# Mutating a nanobody against a TfoX N-terminal domain

The surface this nanobody covers runs from a loop and several strands, rich in aromatic and aliphatic side chains, to a helix lined with lysines. It belongs to a TfoX N-terminal domain-containing protein from Rickettsiales. All structures and binding effects here are computed by a model, not measured.

Target sequence: MSDSYVDYILDLLSPYGNITAKRMFGGHGIYKDSVIIALIINEELYFKADGTNKEQYEKLGSSPFIYEAKGKPVVISYWQVPLEILEDTSKLPVWMEQSFEISLKILQEKNRKKKL

Starting nanobody, our first lead: EVQLVESGGGLVEAGGSLRLSCVASGLTFSLSRMAWFRQVPGQEREFVSHIDLTSGSTYYADSVKGRFTISRDNAKNAMYLQMNELKPDDTAVYYCAASDLDDVDGSHPMFYQFWGQGTQVTVSS

The predicted pose of the binder on its target:
Amino acid sequence: MSDSYVDYILDLLSPYGNITAKRMFGGHGIYKDSVIIALIINEELYFKADGTNKEQYEKLGSSPFIYEAKGKPVVISYWQVPLEILEDTSKLPVWMEQSFEISLKILQEKNRKKKL
Amino acid sequence: EVQLVESGGGLVEAGGSLRLSCVASGLTFSLSRMAWFRQVPGQEREFVSHIDLTSGSTYYADSVKGRFTISRDNAKNAMYLQMNELKPDDTAVYYCAASDLDDVDGSHPMFYQFWGQGTQVTVSS
Repeated sequence: MSDSYVDYILDLLSPYGNITAKRMFGGHGIYKDSVIIALIINEELYFKADGTNKEQYEKLGSSPFIYEAKGKPVVISYWQVPLEILEDTSKLPVWMEQSFEISLKILQEKNRKKKL
Repeated sequence: EVQLVESGGGLVEAGGSLRLSCVASGLTFSLSRMAWFRQVPGQEREFVSHIDLTSGSTYYADSVKGRFTISRDNAKNAMYLQMNELKPDDTAVYYCAASDLDDVDGSHPMFYQFWGQGTQVTVSS
């Protein structure tokens, strides 16, 4: 709806790195140093997560973004950031850095798979 | 920033063929995927086809499988859609789209960041 939520998230995360946003049709992608770390969909923030850290989201009642495609639910590896984490300046940068490391590893693996 | 420009639309009789082109310019090296979507006024954008820019893997909506072929020319930063055996139901504005996201569903328009202006395809009966 409004870019004010995107601006709020950028202001909130900017102390912890070079944070930028790119619009997408359904929301925004959030990047640290040009590496995707989060999505904003329907005025909610979702951090990239995987098996190494998704339990911390689950313990706080978070869930991944889910949408319906071809009559079936599709789950993506972006998890809703709990409000208590958004408001905790000691934990927020730690969770964000985990997302950065996860996305950087994916990018490195993708680059390694590219052949001549 | 990435800019996408479509071309190749037009009027064609049922059973005919058209080839759509999409040329990408700007900071294109980070793109993971390109796609074609189409839209009829009053309806949501419908997935047609996408191509992974790293692997070259292609995917098609069931409604166009066997009739449409997506391809790319990396040297020209171009993507193509060859549309054969066109039907009146294929009439729509066709959009080229691109994304730098690679771990999301390529068939949903919500995850695409860059869009062309659209090109009209009209199939007469």

Residues are numbered sequentially along each chain, without an antibody numbering scheme. Each trial mutates the current lead and is compared with it.

## Trial 1: p.Asp100Trp/p.Met110Val

Predicted affinity falls sharply with this CDR3 pair. In the lead, Asp100 forms a salt bridge with target Lys22 and a hydrogen bond with Tyr31, while Met110 rests against target Ile41 and Phe65. The variant cannot be placed reliably, so losing the charge and shortening the hydrophobic side chain are both possible causes.

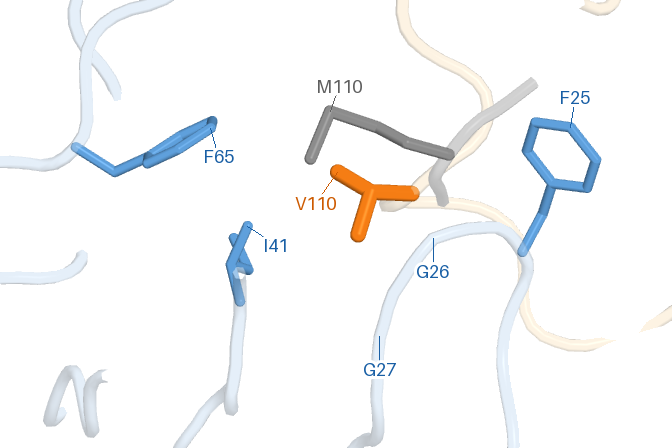
p.Met110Val near target Phe25, Gly26, Ile41 and Phe65, with the old side chain gray, the new one orange and target residues blue. Here and below, any dashes link polar atoms that lie close in one sampled model; the text goes by what most predictions agree on, which may be fewer bonds.

## Trial 2: p.Leu101Gly/p.Asp105Thr

These CDR3 mutations bring a large predicted loss. Leu101 normally covers target Ile36 and Leu39, and Asp105 hydrogen-bonds to target Tyr67. Glycine has no side chain to cover that hydrophobic patch, but with no dependable pose, the cause stays uncertain.

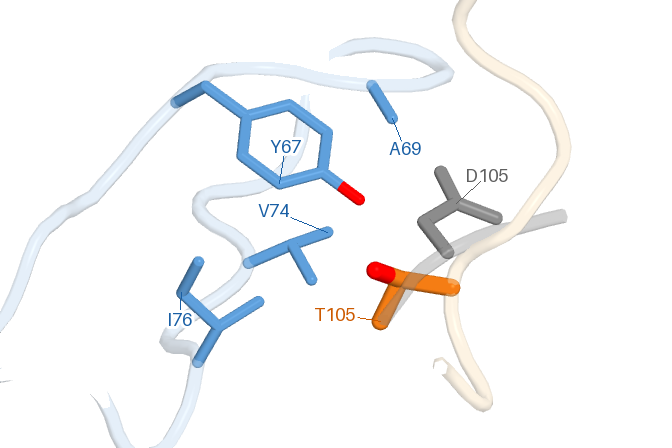
p.Asp105Thr laid onto the earlier pose, near target Tyr67, Ala69, Val74 and Ile76.

## Trial 3: p.Leu101Gly/p.Phe111Met

The modelled interface deteriorates badly. In CDR3, Gly101 makes no lasting contact, and Met111 only grazes the target where Phe111 nestled against its Phe65, Tyr67 and Ile76. The nanobody shifts, bringing its Arg33 near the like-charged target Lys110. Weakening two hydrophobic anchors probably unseats the loop.

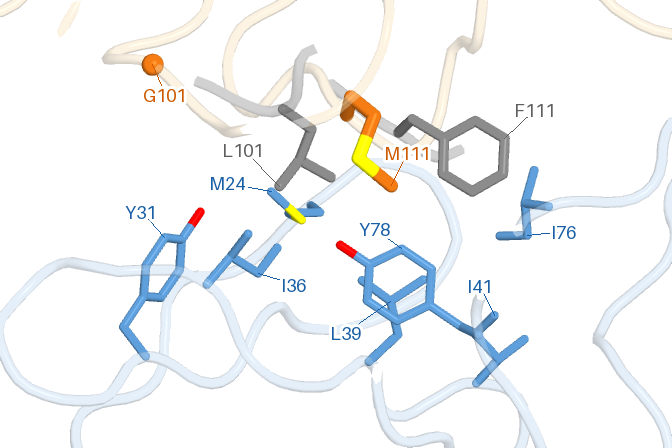
p.Leu101Gly/p.Phe111Met among target Met24, Ile36, Leu39, Ile76 and Tyr78.

## Trial 4: p.Asp103Tyr/p.Asp105Glu

Changing these CDR3 aspartates is computed to be strongly unfavorable. Tyr103 touches target Ile76 but gives up a salt bridge to Lys48 and a hydrogen bond to Ser77. Glu105 reaches target Ala69 and Val74 but loses the hydrogen bond to Tyr67. The added packing apparently cannot replace the polar bonds.

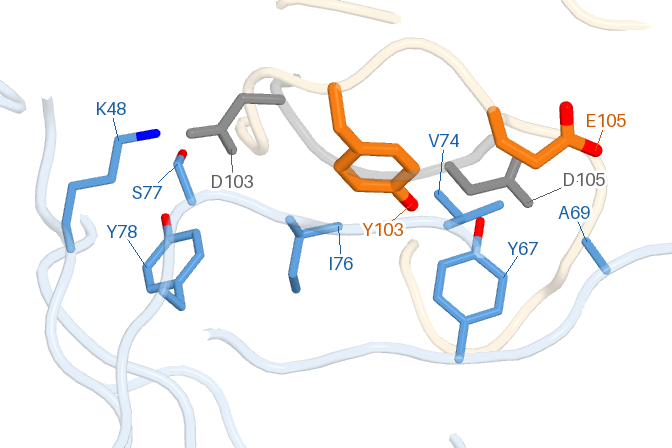
p.Asp103Tyr/p.Asp105Glu with target Lys48, Tyr67, Val74, Ile76 and Ser77.

## Trial 5: p.Gln113Trp

This single CDR3 mutation underperforms by a wide margin in silico. Gln113 lies against target Met24 and hydrogen-bonds to Tyr31. The model finds no convincing placement for the variant, perhaps because tryptophan cannot reproduce glutamine's fit and bonding.

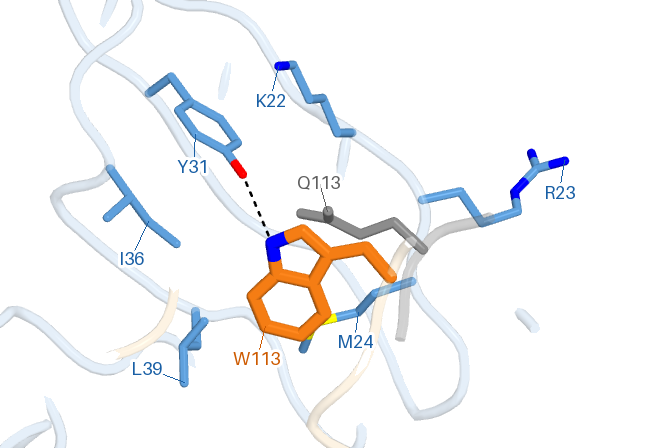
p.Gln113Trp near target Lys22, Met24 and Tyr31.

## Trial 6: p.Tyr59His/p.Asp100Phe

Predicted affinity falls steeply, and the pose is uncertain. Tyr59 in CDR2 has no regular target contact, whereas Asp100 in CDR3 engages target Lys22 and Tyr31. Both aromatic replacements for Asp100 fare poorly, suggesting that its carboxylate matters, though neither is tested alone.

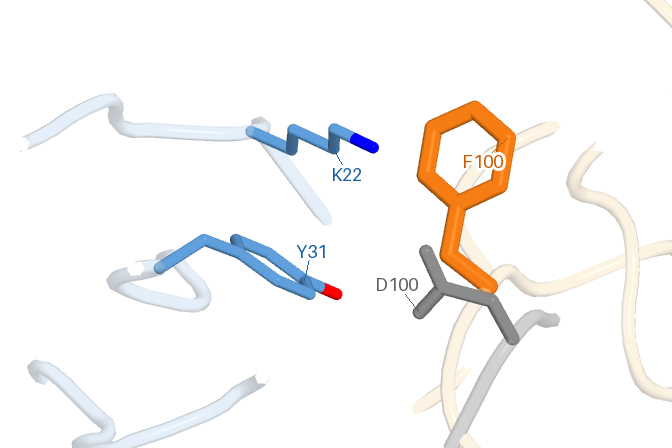
p.Asp100Phe beside target Lys22 and Tyr31.

## Trial 7: p.Thr54Val/p.His108Asn

The modelled interface improves, and this variant becomes the current lead. In CDR2, Thr54 touched only target Lys110, while Val54 also reaches Lys113 and Lys114. In CDR3, Asn108 just brushes target Tyr67, against which histidine had packed. Valine plausibly suits the lysines' hydrocarbon stems, but the two mutations' effects cannot be separated.

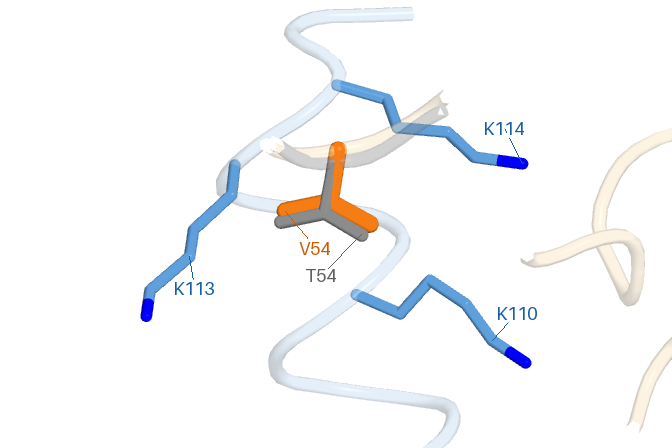
p.Thr54Val, with the old binder laid onto the new pose, beside target Lys110, Lys113 and Lys114.

## Trial 8: p.Ser30Lys/p.Asp105Leu

Predicted affinity is essentially unchanged, so the lead stays. Lys30 in CDR1 adds a hydrogen bond to the backbone of target Ser34. Leu105 in CDR3 keeps its backbone bond to target Tyr67 and trades the side-chain bond for contact with Ala69 and Val74. Gains and losses may simply cancel.

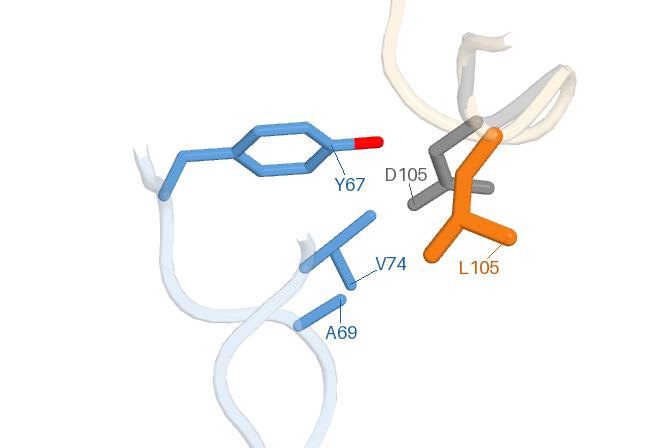
p.Asp105Leu with target Tyr67, Ala69 and Val74.

## Trial 9: p.Thr28Asp/p.Asn108Phe

The result is a predicted loss. Phe108 in CDR3 spreads over target Tyr67, Ala69 and Val74, far more surface than asparagine touched. In CDR1, however, Asp28 loses threonine's backbone hydrogen bond to target Lys114. Either could be responsible, and neither a larger ring nor an acid near lysines guarantees a gain.

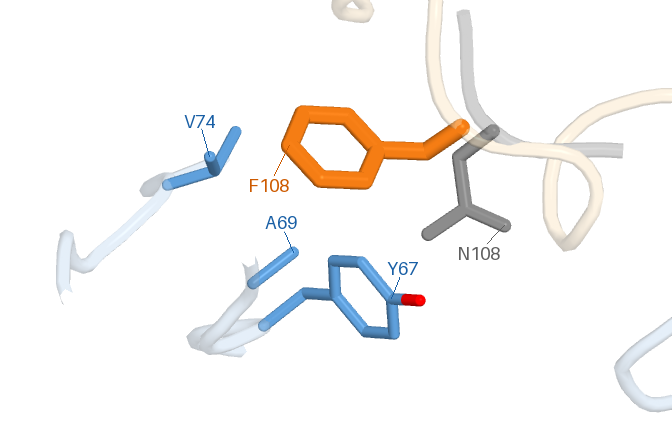
p.Asn108Phe with target Tyr67, Ala69 and Val74.

## Trial 10: p.Val104Leu/p.Asp105Ser

This CDR3 pair underperforms in silico. Leu104 meets target Ile76 just as valine did, so its extra bulk finds no new partner. Ser105 keeps the backbone bond to target Tyr67 but lacks aspartate's side-chain bond. These modest differences do not single out a cause.

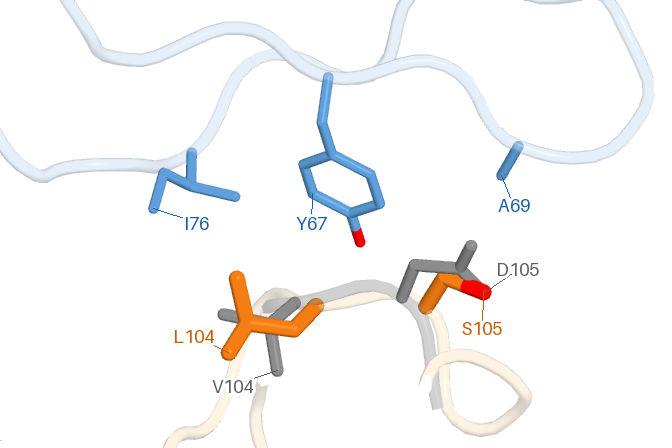
p.Val104Leu/p.Asp105Ser near target Tyr67, Ala69 and Ile76.

## Trial 11: p.Arg33Lys/p.Pro109Leu

Predicted affinity rises, and both mutations join the current lead. Position 33 in CDR1 has no persistent target contact before or after. In CDR3, Leu109 takes over proline's place against target Phe25, and Asp103 gains contact with target Ile76. Leucine may fit the ring better or free the backbone, but the contacts leave the gain largely unexplained.

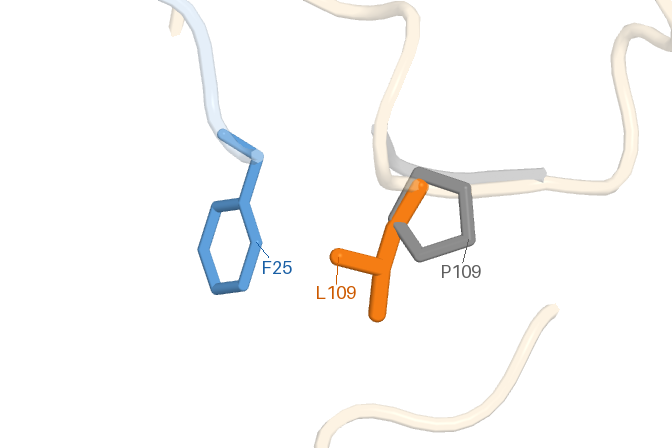
p.Pro109Leu beside target Phe25.

## Trial 12: p.Asp105Gly/p.Gln113His

The modelled interface deteriorates with these CDR3 changes. Gly105 retains the backbone bond to target Tyr67 but no longer packs against it. His113 still touches target Met24 but loses the hydrogen bond to Tyr31. Alongside the tryptophan result, this suggests that glutamine suits position 113, although glycine may share the blame.

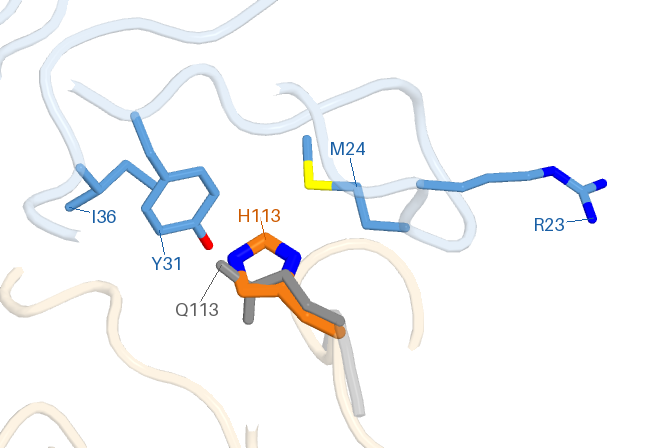
p.Gln113His near target Arg23, Met24, Tyr31 and Ile36.

## Trial 13: p.Leu31Lys

This CDR1 mutation is computed to be unfavorable. Lys31 keeps leucine's backbone hydrogen bond to target Lys114, but nearby Thr28 and Phe29 lose contacts with target Lys114 and Leu107, respectively. An added positive charge may sit poorly beside the lysine-rich helix.

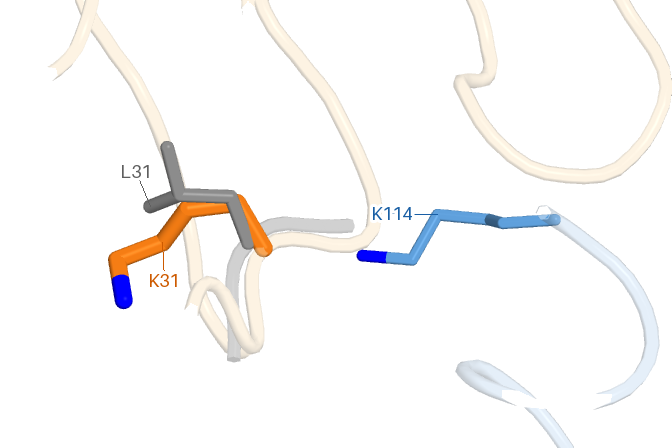
p.Leu31Lys beside target Lys114.

## Trial 14: p.Asp102Ile

A large predicted gain makes this the current lead. Asp102 in CDR3 formed a salt bridge with target Lys110. Ile102 instead tucks among target Ile36, Lys48, Ser103, Ile106, Leu107 and Lys110, and its backbone hydrogen-bonds to target Tyr78. Filling this largely nonpolar pocket between strands and helix appears to outweigh both the salt bridge and the CDR1 contacts that are lost.

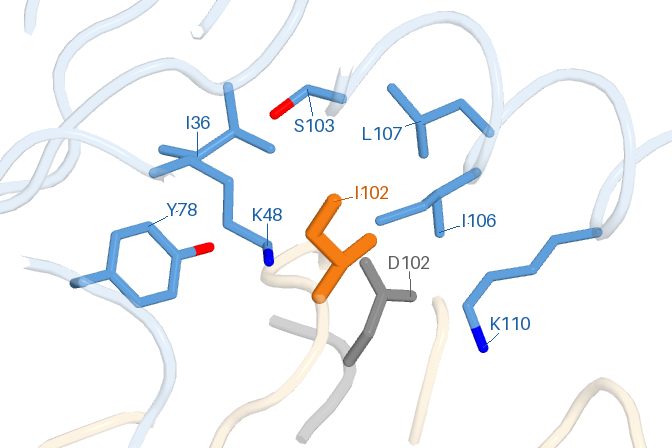
p.Asp102Ile among target Ile36, Lys48, Tyr78, Ser103, Ile106, Leu107 and Lys110.

## Trial 15: p.Leu101Phe/p.Asn108Ser

Predicted affinity falls a long way, with no trustworthy pose. In the lead's CDR3, Leu101 sits on target Ile36 and Leu39, and Asn108 contacts target Tyr67. Together with the glycine variants, this hints that position 101 needs a leucine-sized side chain, though every test includes a second mutation.

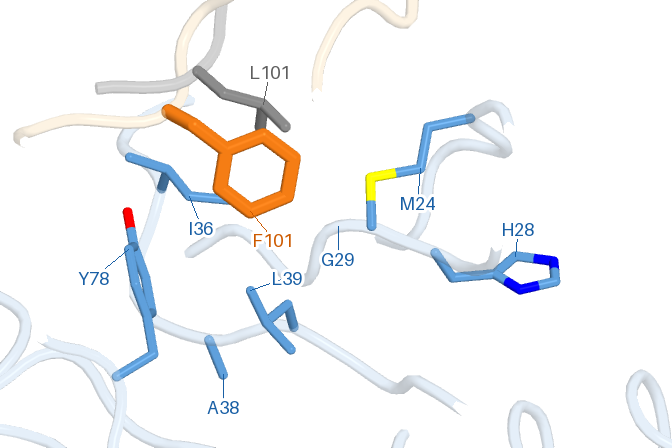
p.Leu101Phe near target Met24, Ile36, Leu39 and Tyr78.

## Trial 16: p.Asp105Ser

The modelled interface holds about level, and the lead is kept. Ser105 in CDR3 hydrogen-bonds to target Tyr67 as aspartate does, though without the packing, so the charge seems dispensable. That points toward Leu104 as the liability in trial 10, although the lead has changed since then.

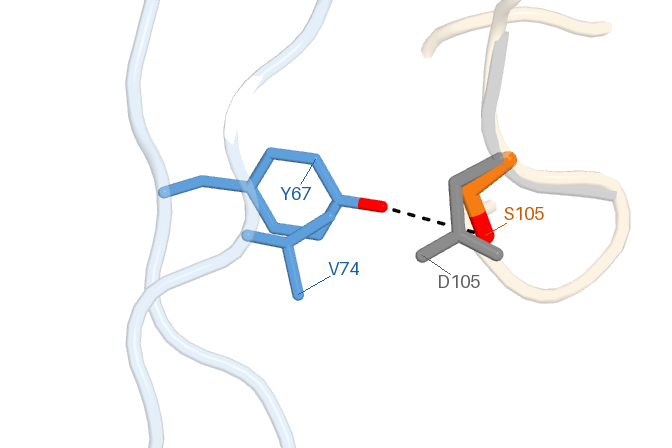
p.Asp105Ser with target Tyr67 and Val74.

## The final design

The best design comes from trial 14 and carries p.Arg33Lys/p.Thr54Val/p.Asp102Ile/p.His108Asn/p.Pro109Leu. It far outperforms the start in silico, with a confidently modelled interface.

Final sequence: EVQLVESGGGLVEAGGSLRLSCVASGLTFSLSKMAWFRQVPGQEREFVSHIDLVSGSTYYADSVKGRFTISRDNAKNAMYLQMNELKPDDTAVYYCAASDLIDVDGSNLMFYQFWGQGTQVTVSS

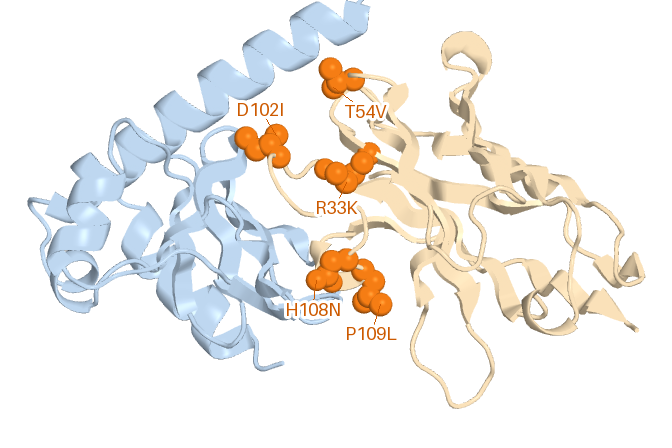
The final complex, with the target pale blue, the binder pale orange and side chains that differ from the start as orange spheres.

## What this target wants

The predictions favor a binder whose CDR3 carries a row of well-fitted hydrophobic side chains. The clearest case is isoleucine at 102, in the pocket by target Ile36, Ile106 and Leu107. The best design also places Leu101 on target Ile36 and Leu39, Leu109 on Phe25, Met110 on Ile41 and Phe65, and Phe111 on Tyr67 and Ile76. In CDR2, Val54 offers a small nonpolar surface to the target's helical lysines.

They also favor keeping specific polar partners: binder Asp100 for target Lys22 and Tyr31, Asp103 for target Lys48, and Gln113 for target Tyr31. Binder position 105 is more forgiving, accepting serine with little computed change.

The model disfavors tryptophan at binder position 113 and lysine at 31. On the weaker evidence of paired mutations, it also argues against aromatics at 100 or 103, glycine or phenylalanine at 101, and smaller or slimmer side chains at 110 and 111.